# Fitting a minibinder to a Branchiostoma leucine-rich repeat protein

A lone tryptophan sits among the strands of this binding site, with phenylalanines nearby and charged loops at the margins. The target is a disease resistance R13L4/SHOC-2-like LRR domain-containing protein from Branchiostoma, possibly just one domain of it, and the binder is a 63-residue helical miniprotein. All structures and outcomes here are computed, and none has been tested experimentally.

Target sequence: MSYRRHLRLRLENDPKNGGRKKLKLVGKDLSGGLPYDLFDLSELEVLELSPERQSCLLYRLEKLPKEIGRLVNLKVLMLDTNELRELPAELSNLRHLERLALSNNRLKTLPQDFSDLKSLQSLHLVNNQFEEFPLEVCYLECLTFLDVSDNKLTSLPEEISYMGRLETFLLFFNELRSLPDRICKMKTLKTLWLGKNKLTTLPKHFGRLKDLDWGYRQHSSNIDGNPLRKPPLEVCRRGPMDIARYFAMKEGWKDGDPDSDYEETQERDQEEDERKATRHTHNGHV

Starting binder: MTEKEKLEELIKILEELEEDLAEIFRWYAENHNSPDINLKENYEVQELYREVRELKEKVEKKI

Structure prediction before any mutation:
Amino acid sequence: MSYRRHLRLRLENDPKNGGRKKLKLVGKDLSGGLPYDLFDLSELEVLELSPERQSCLLYRLEKLPKEIGRLVNLKVLMLDTNELRELPAELSNLRHLERLALSNNRLKTLPQDFSDLKSLQSLHLVNNQFEEFPLEVCYLECLTFLDVSDNKLTSLPEEISYMGRLETFLLFFNELRSLPDRICKMKTLKTLWLGKNKLTTLPKHFGRLKDLDWGYRQHSSNIDGNPLRKPPLEVCRRGPMDIARYFAMKEGWKDGDPDSDYEETQERDQEEDERKATRHTHNGHV
Amino acid sequence: MTEKEKLEELIKILEELEEDLAEIFRWYAENHNSPDINLKENYEVQELYREVRELKEKVEKKI
């Protein structure tokens, strides 16, 4: 009784998100599950349900109730370090959601309508149980940050190229054997972590990703820990220019300067941009 | 102290470490667009978190 009336009094202004209305529930707050009056807080913009150090692991969530979809003004939802095996379809009602943290759960799939999260900019799926890349993520047009590290992915779909704003793509500790050719069209990428996978080759046009940061800075791309043969890992570590040079020489190019060649005249694929715009037919049949 | 009691104490220590590393993950998720984020350090923390999980699982199997 008393804590139900107190939930609205526990709302805080979140300085990290412009003073948005924030609620954090941890430990004993969760001893009887999520309080039902939580879902009456329609003004709520930031909800943190991630265990803290002082919270016992006994209070991890096993299920996210469908009533989460009533919190229509949510922009940030932190659910990392729980025991979630699935998400309710009603999560897709959160059309203003900008950041979703789901790392350290037991997820294998995402809800069918997950692509309806039209405002989502940041998705964290580290240390889950994905064996296949969740195709729904490819249609998140506002996504700039995606971390699916420490899963069991063996491949990526060509549709990843539909993520036209993606800047950071983290895939560390998966089981990837190859990359789709269309990754070479993702010119917005600045950080690509491919370390600790099973890659033996890179796509022929991988060197076209000239904005990738390869310089061992805090945002540097990473490809270490792969059995790369084409190009060898040593070539890959030198960055996109040397990767392009490797494939040019393997195709029997003359000993000209590949830096002066056709790398600077790349043009966008107009058909691919049009396919992003017509995604509706794809969703209508799932 | 029995062997079982020593193993249970080790599990508690590993759980505390797991929680500390999870706090870093939350900080990373909250701040991933900040110019202060060091992704190399976060990469190293993710690797350490995986190792702690694996060690905890091995210890639990001995009980």
């Amino acid at each position: 009784m008393s804590y139900r009336r107190h939930l609205r009094l526990r709302l805080e202004n979140d300085p990290k998100n412009g003073g948005r209305k924030k609620l954090k529930l941890v430990g004993k707050d969760l001893s009887g599950g999520l309080p039902y009056d939580l879902f009456d807080l329609s003004e709520l913009e930031v909800l943190e349900l991630s265990p803290e150090r002082q919270s016992c692991l006994l209070y991890r969530l096993e299920k996210l109730p469908k009533e989460i979809g009533r919190l229509v003004n949510l922009k940030v939802l932190m659910l990392d370090t729980n025991e979630l095996r699935e998400l309710p379809a009603e999560l897709s009602n959160l059309r203003h959601l900008e950041r979703l943290a789901l790392s350290n759960n037991r997820l294998k799939t995402l809800p069918q309508d997950f692509s309806d999260l039209k405002s989502l900019q940041s998705l964290h799926l580290v240390n889950n149980q994905f064996e296949e890349f969740p195709l729904e993520v490819c249609y998140l047009e506002c996504l700039t940050f995606l971390d699916v590290s420490d899963n069991k992915l063996t491949s990526l779909p060509e549709e990843i190229s539909y993520m036209g704003r993606l800047e950071t793509f983290l895939l560390f500790f998966n089981e990837l054997r190859s990359l789709p050719d269309r990754i070479c069209k993702m010119k917005t990428l600045k950080t690509l972590w491919l370390g600790k996978n099973k890659l033996t080759t890179l796509p022929k046009h991988f060197g076209r990703l000239k904005d990738l940061d390869w310089g061992y800075r805090q945002h540097s791309s990473n490809i270490d820990g792969n059995p790369l043969r084409k190009p060898p890992l040593e070539v890959c570590r030198r960055g996109p220019m040397d990767i392009a040079r490797y494939f040019a020489m393997k195709e029997g190019w003359k000993d000209g300067d590949p830096d002066s060649d056709y790398e600077e005249t790349q043009e966008r694929d107009q058909e691919e941009d049009e396919r992003k715009a017509t995604r509706h037919t794809h969703n209508g049949h799932v | 102290m029995t062997e079982k009691e020593k193993l249970e104490e080790l599990i508690k220590i590993l759980e505390e470490l797991e929680e500390d590393l999870a706090e870093i993950f939350r900080w990373y998720a909250e701040n991933h667009n900040s110019p202060d984020i060091n992704l190399k350090e976060n990469y190293e923390v993710q690797e350490l978190y995986r190792e702690v999980r694996e060690l905890k699982e091995k210890v639990e199997k001995k009980i």

Each variant is built on the current lead, initially the starting binder, and compared with it. Swaps always refer to binder residues.

## Glu30Lys, Ile37Lys and Glu47Lys

Glu30Lys, Ile37Lys and Glu47Lys come out behind in the prediction and are dropped. The variant has no reliable placement. In the current lead, Glu30 on helix 1 forms a salt bridge with target Lys16, Ile37 makes a backbone hydrogen bond to target Gln218, and Glu47 rests on target Phe173. Repulsion between the new Lys30 and Lys16 may contribute.

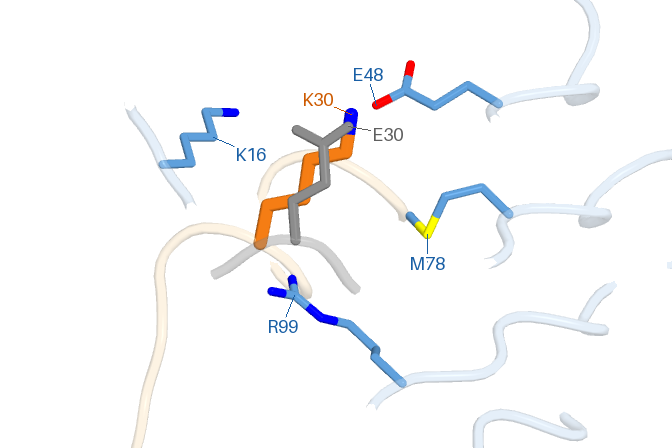
Glu30Lys laid onto the earlier pose near target Lys16, Glu48, Met78 and Arg99, with the old side chain gray, the new one orange and target residues blue. Each close-up shows one of several predicted models, with close polar atoms joined by dashes; only those that persist from model to model count as bonds in the text.

## Ile37Arg, Asn42Tyr and Glu47Lys

Ile37Arg, Asn42Tyr and Glu47Lys give a predicted gain and become part of the current lead. On helix 3, Asn42 only brushed target Trp193, whereas the longer tyrosine hydrogen-bonds to target Asp147 and lies against Leu170. That pairing of hydroxyl and ring is a plausible cause, though not isolated. Arg37 gives up the Gln218 bond and grazes target Phe145, while Lys47 stays on Phe173.

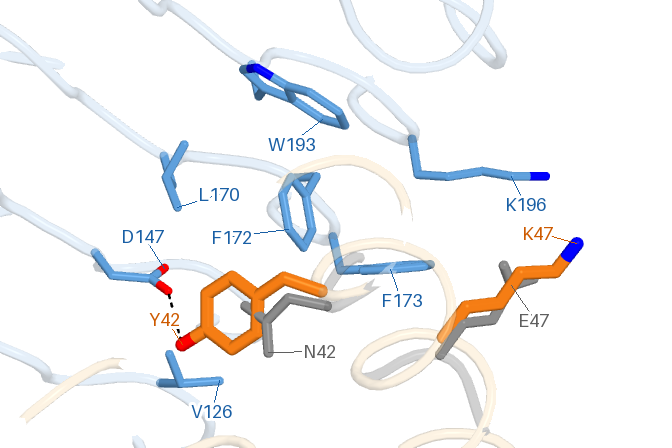
Asn42Tyr and Glu47Lys with target Asp147, Leu170, Phe172, Phe173 and Trp193.

## Tyr49Thr

Tyr49Thr leaves the prediction essentially level and is not kept. Tyr49, on helix 3, both touches and hydrogen-bonds to target Asn104, while the short threonine makes no lasting contact. This loop interaction appears to contribute little.

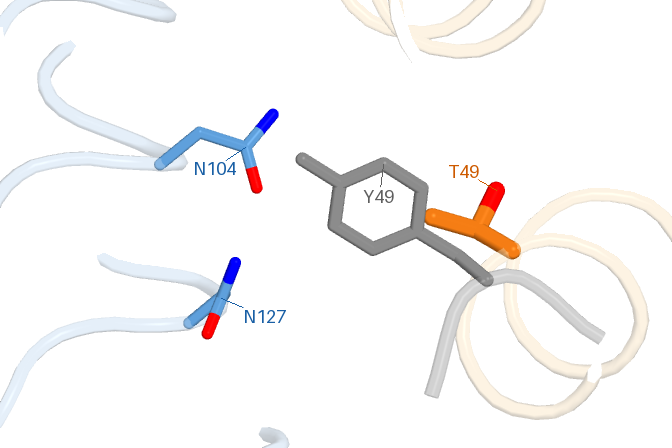
Tyr49Thr with target Asn104 and Asn127.

## Ala29Pro and Asn33Leu

Ala29Pro with Asn33Leu brings a large predicted loss, so neither stays. No dependable pose emerges. Ala29 had nestled against target Met78 and His124, while Asn33 on helix 2 had no consistent partner. Proline lacks the backbone NH that a helix needs and may distort helix 1, although leucine's share is unknown.

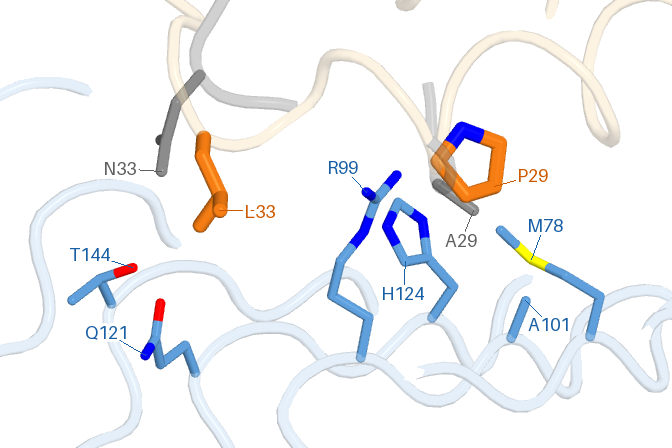
Ala29Pro and Asn33Leu with target Met78, Arg99, Ala101 and His124.

## Gln46Val

Gln46Val alone makes a better predicted binder and joins the current lead. The glutamine on helix 3 touched target Val126 and hydrogen-bonded to Asp147. Valine gives up that bond, keeps Val126 and adds target Phe172 and Phe173, while binder Tyr42 also settles onto Phe172. A compact nonpolar group seems to suit this aromatic patch better than an amide.

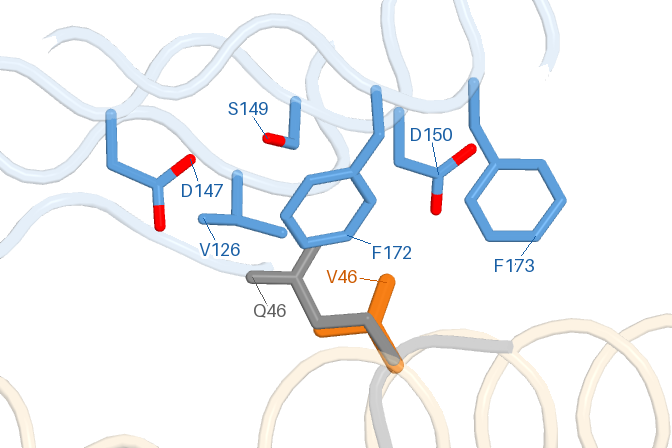
Gln46Val with target Val126, Asp147, Phe172 and Phe173.

## Glu19Lys, Lys40Arg and Arg50Ala

Glu19Lys, Lys40Arg and Arg50Ala fall far behind in the prediction and are discarded. The variant cannot be placed with confidence. Glu19 on helix 1 had paired with target Arg60, and Arg50 on helix 3 with target Asp150; Lys40 only skimmed the surface. Putting lysine beside the target's Arg53 and Arg60 while removing the Asp150 salt bridge probably spoils the charge match at both ends.

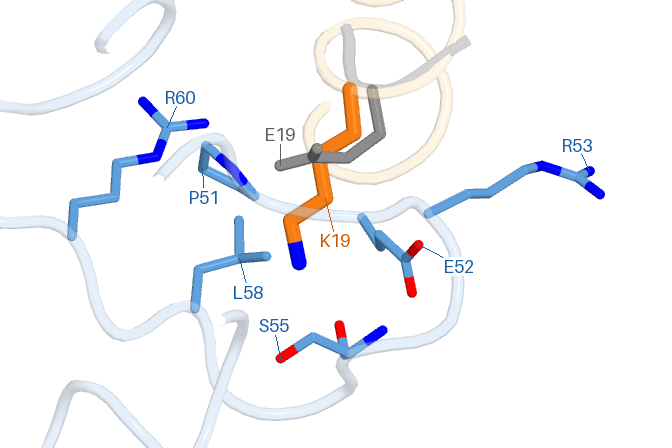
Glu19Lys laid onto the earlier pose near target Arg53, Leu58 and Arg60.

## Pro35Leu and Asp36Ile

Pro35Leu and Asp36Ile come out ahead in the prediction, and both carry forward. These helix 2 positions had faced target Gln218, the proline through a backbone hydrogen bond and the aspartate only faintly. Both replacements lie against target Phe145. Covering that ring with aliphatic side chains likely helps, though their separate contributions are unknown.

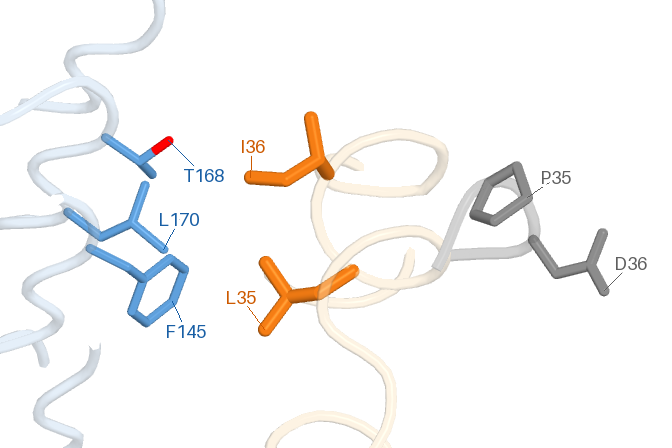
Pro35Leu and Asp36Ile, with the old binder laid onto the new pose, near target Phe145, Thr168 and Leu170.

## Glu16Leu, Tyr43Phe and Tyr49His

With Glu16Leu, Tyr43Phe and Tyr49His, the prediction hardly moves, and the current lead stands. Phe43 loses tyrosine's contact with target Ser221 but keeps Phe172, Phe173 and Trp193, suggesting that the ring matters more than the hydroxyl. Leu16 grazes target Arg53 where glutamate had no partner, and His49 loosens the contact with target Asn104.

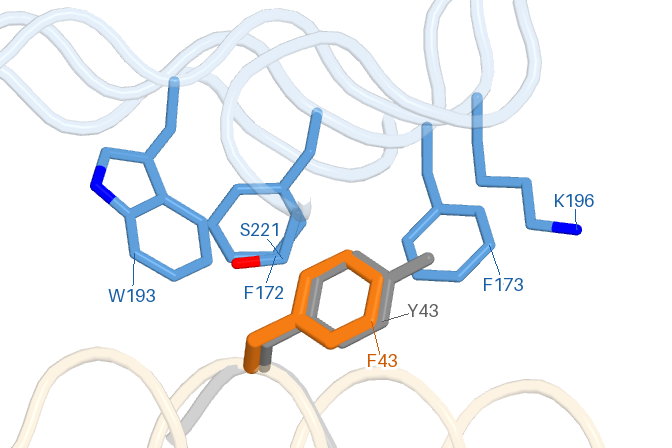
Tyr43Phe with target Phe172, Phe173, Trp193 and Ser221.

## Ala29His and Arg50Gln

Ala29His plus Arg50Gln yields a much poorer predicted binder and is set aside. Alanine touched target His124; histidine also reaches Met78, Asp80 and Ala101, hydrogen-bonding to Asp80 and His124. Gln50 remains against target Asp150 and Phe173 but cannot form the salt bridge, and binder Leu39 and Tyr42 slip off target Leu170 and Phe172, respectively. The lost charge pair, or extra bulk shifting the binder, may outweigh the new bonds.

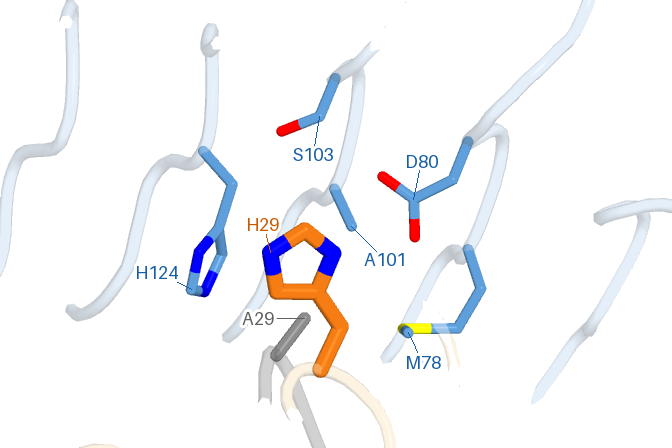
Ala29His with target Met78, Asp80, Ala101 and His124.

## Glu19Asn and Phe25Met

A predicted gain follows Glu19Asn and Phe25Met, and the current lead takes on both helix 1 swaps. Glu19, by now only brushing target Arg53, gives way to an amide that hydrogen-bonds to target Arg60. Phe25 scarcely reached target Asn104, whereas flexible methionine finds a nonpolar partner in target Val126. Either could explain the gain, which comes despite binder Val46 leaving target Phe173.

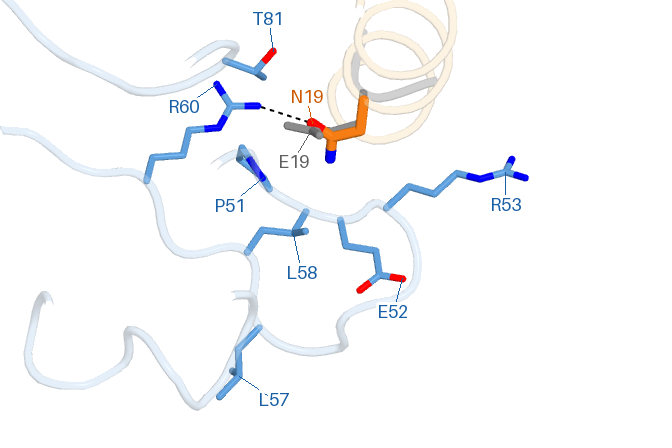
Glu19Asn with target Arg53, Leu57, Leu58 and Arg60.

## Glu30Tyr and Tyr43Phe

Glu30Tyr and Tyr43Phe make no clear predicted difference and are not adopted. Glu30 pairs with target Lys16 but sits near the like-charged Glu48. Tyrosine trades the salt bridge for a hydrogen bond to Glu48 and lies on target Val76 and Met78, perhaps an even exchange. Phe43 again keeps its aromatic partners and also touches target Lys196.

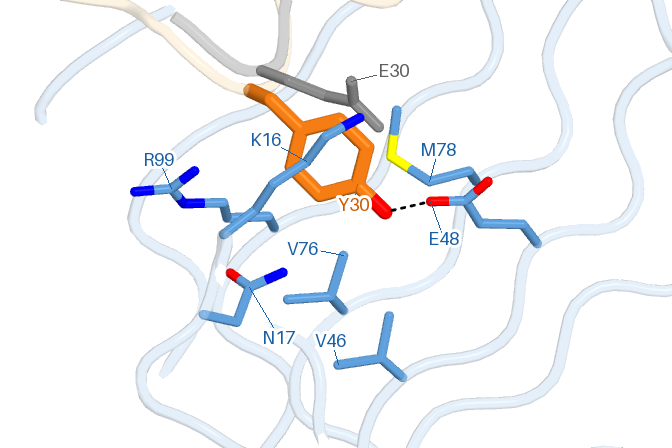
Glu30Tyr with target Lys16, Glu48, Val76 and Met78.

## Ala29Asn and Glu30Asp

Ala29Asn with Glu30Asp is a predicted loss, and the current lead remains. Asn29 hydrogen-bonds to target His124 but lacks alanine's backbone bond to target Arg99. The shorter Asp30 loses target Lys16 and Met78 yet stays near Glu48, so it may retain the repulsion without the compensation.

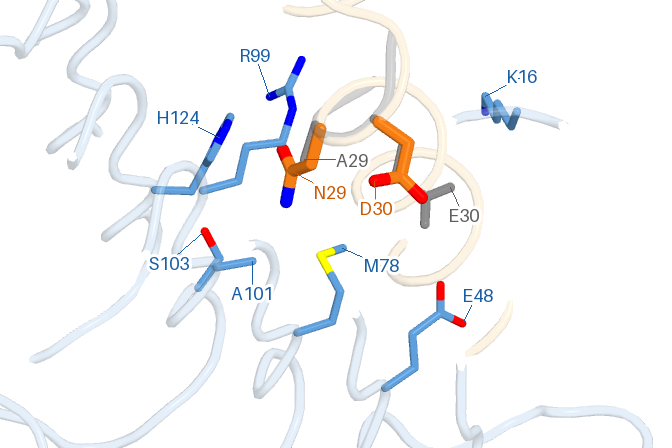
Glu30Asp and Ala29Asn with target Lys16, Glu48, Met78, Arg99 and His124.

## Glu30Tyr, His32Val and Tyr49His

Glu30Tyr, His32Val and Tyr49His come out far behind in the prediction and go no further. The pose becomes uncertain. The swaps remove Glu30's salt bridge to target Lys16, His32's hydrogen bond to target His124, and the tyrosine on target Asn104. Tyr30 and His49 were each tolerated in other company, which points to Val32 or the combination.

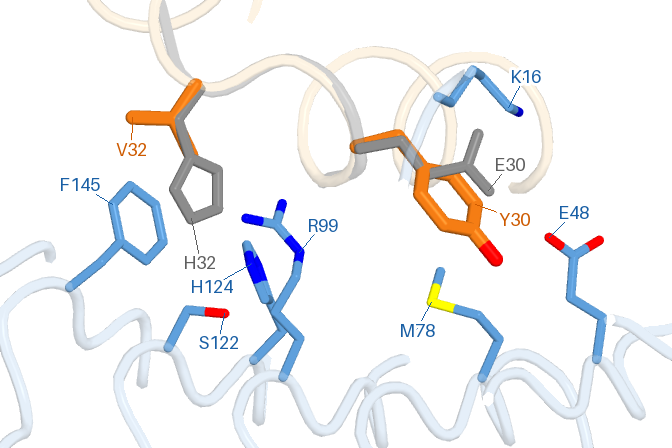
Glu30Tyr and His32Val laid onto the earlier pose near target Lys16, Glu48, His124 and Phe145.

## His32Asn and Ile36Leu

His32Asn and Ile36Leu finish about even with the current lead in the prediction and are not retained. Like histidine, Asn32 on helix 2 touches target Phe145 and hydrogen-bonds to His124. It adds bonds to target Arg99 and Ser122 without evident benefit. Leu36 meets target Thr168 and Thr191, just as isoleucine now does.

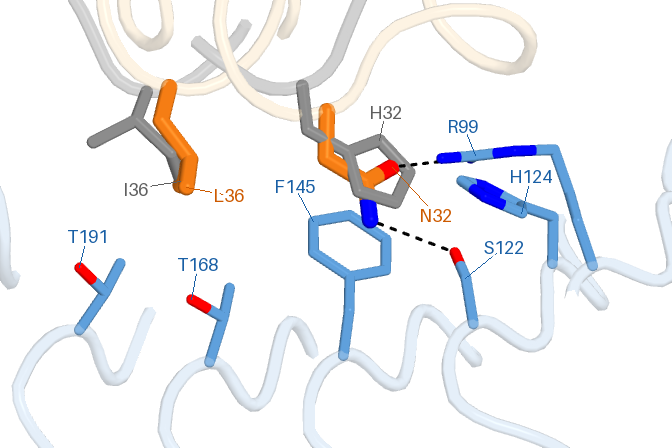
His32Asn and Ile36Leu with target Arg99, Ser122, His124, Phe145, Thr168 and Thr191.

## Glu15Lys and His32Val

Glu15Lys and His32Val produce neither a predicted gain nor a loss, so the current lead holds. Position 15 stays off the target with either charge. Val32 loses target His124 but keeps Phe145, which binder Ile36 now also touches. Valine is therefore tolerated here, and its earlier loss with Tyr30 and His49 probably reflects the combination, for reasons the contacts leave unclear.

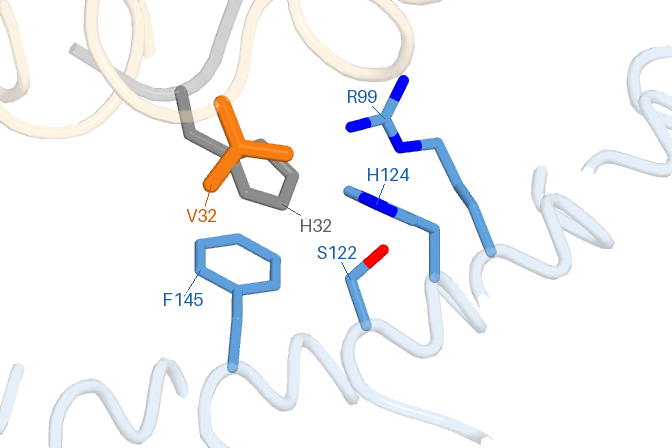
His32Val with target Arg99, Ser122, His124 and Phe145.

## What the predictions favor

The best design carries Glu19Asn, Phe25Met, Pro35Leu, Asp36Ile, Ile37Arg, Asn42Tyr, Gln46Val and Glu47Lys. It is a far better predicted binder than the starting design, with a confidently modelled interface.

Final binder: MTEKEKLEELIKILEELENDLAEIMRWYAENHNSLIRNLKEYYEVVKLYREVRELKEKVEKKI

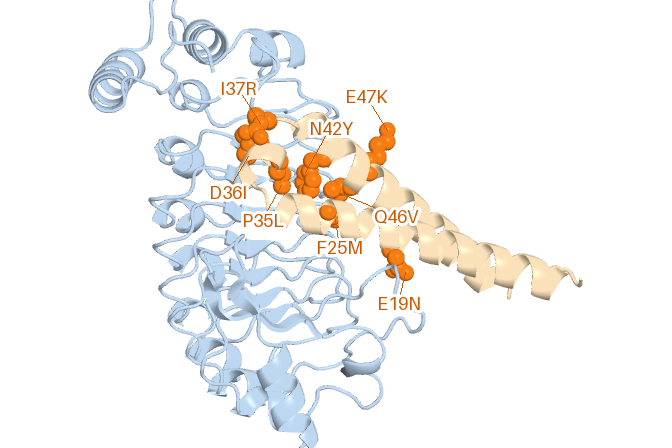
The whole final complex, with the target pale blue, the binder pale orange and side chains that differ from the start as orange spheres.

The predictions favor nonpolar coverage of the target's Phe145, Leu170, Phe172, Phe173 and Trp193. On the binder, that means aliphatic side chains at 35, 36 and 39, a compact valine at 46, either tyrosine or phenylalanine at 43, and a tyrosine at 42 that also reaches target Asp147. Nearby, methionine at 25 suits target Val126.

Around this core, the favored design matches the target's charges. Binder Arg50 and Arg53 pair with target Asp150, and binder Arg26 with target Asp80. Binder Asp20 and Glu23 face target Arg53, and binder Asn19 bonds to target Arg60. Binder position 30 accepts glutamate or, in some combinations, tyrosine, while 32 and 49 each tolerate several side chains.

The changes to avoid, all seen only alongside other swaps, are replacing the binder's small Ala29, removing its Arg50, shortening Glu30 to aspartate, and placing lysine at 19 or 30 near the target's positive residues. Extra hydrogen bonds do not guarantee a predicted gain, and swaps tolerated in separate variants may not be tolerated together.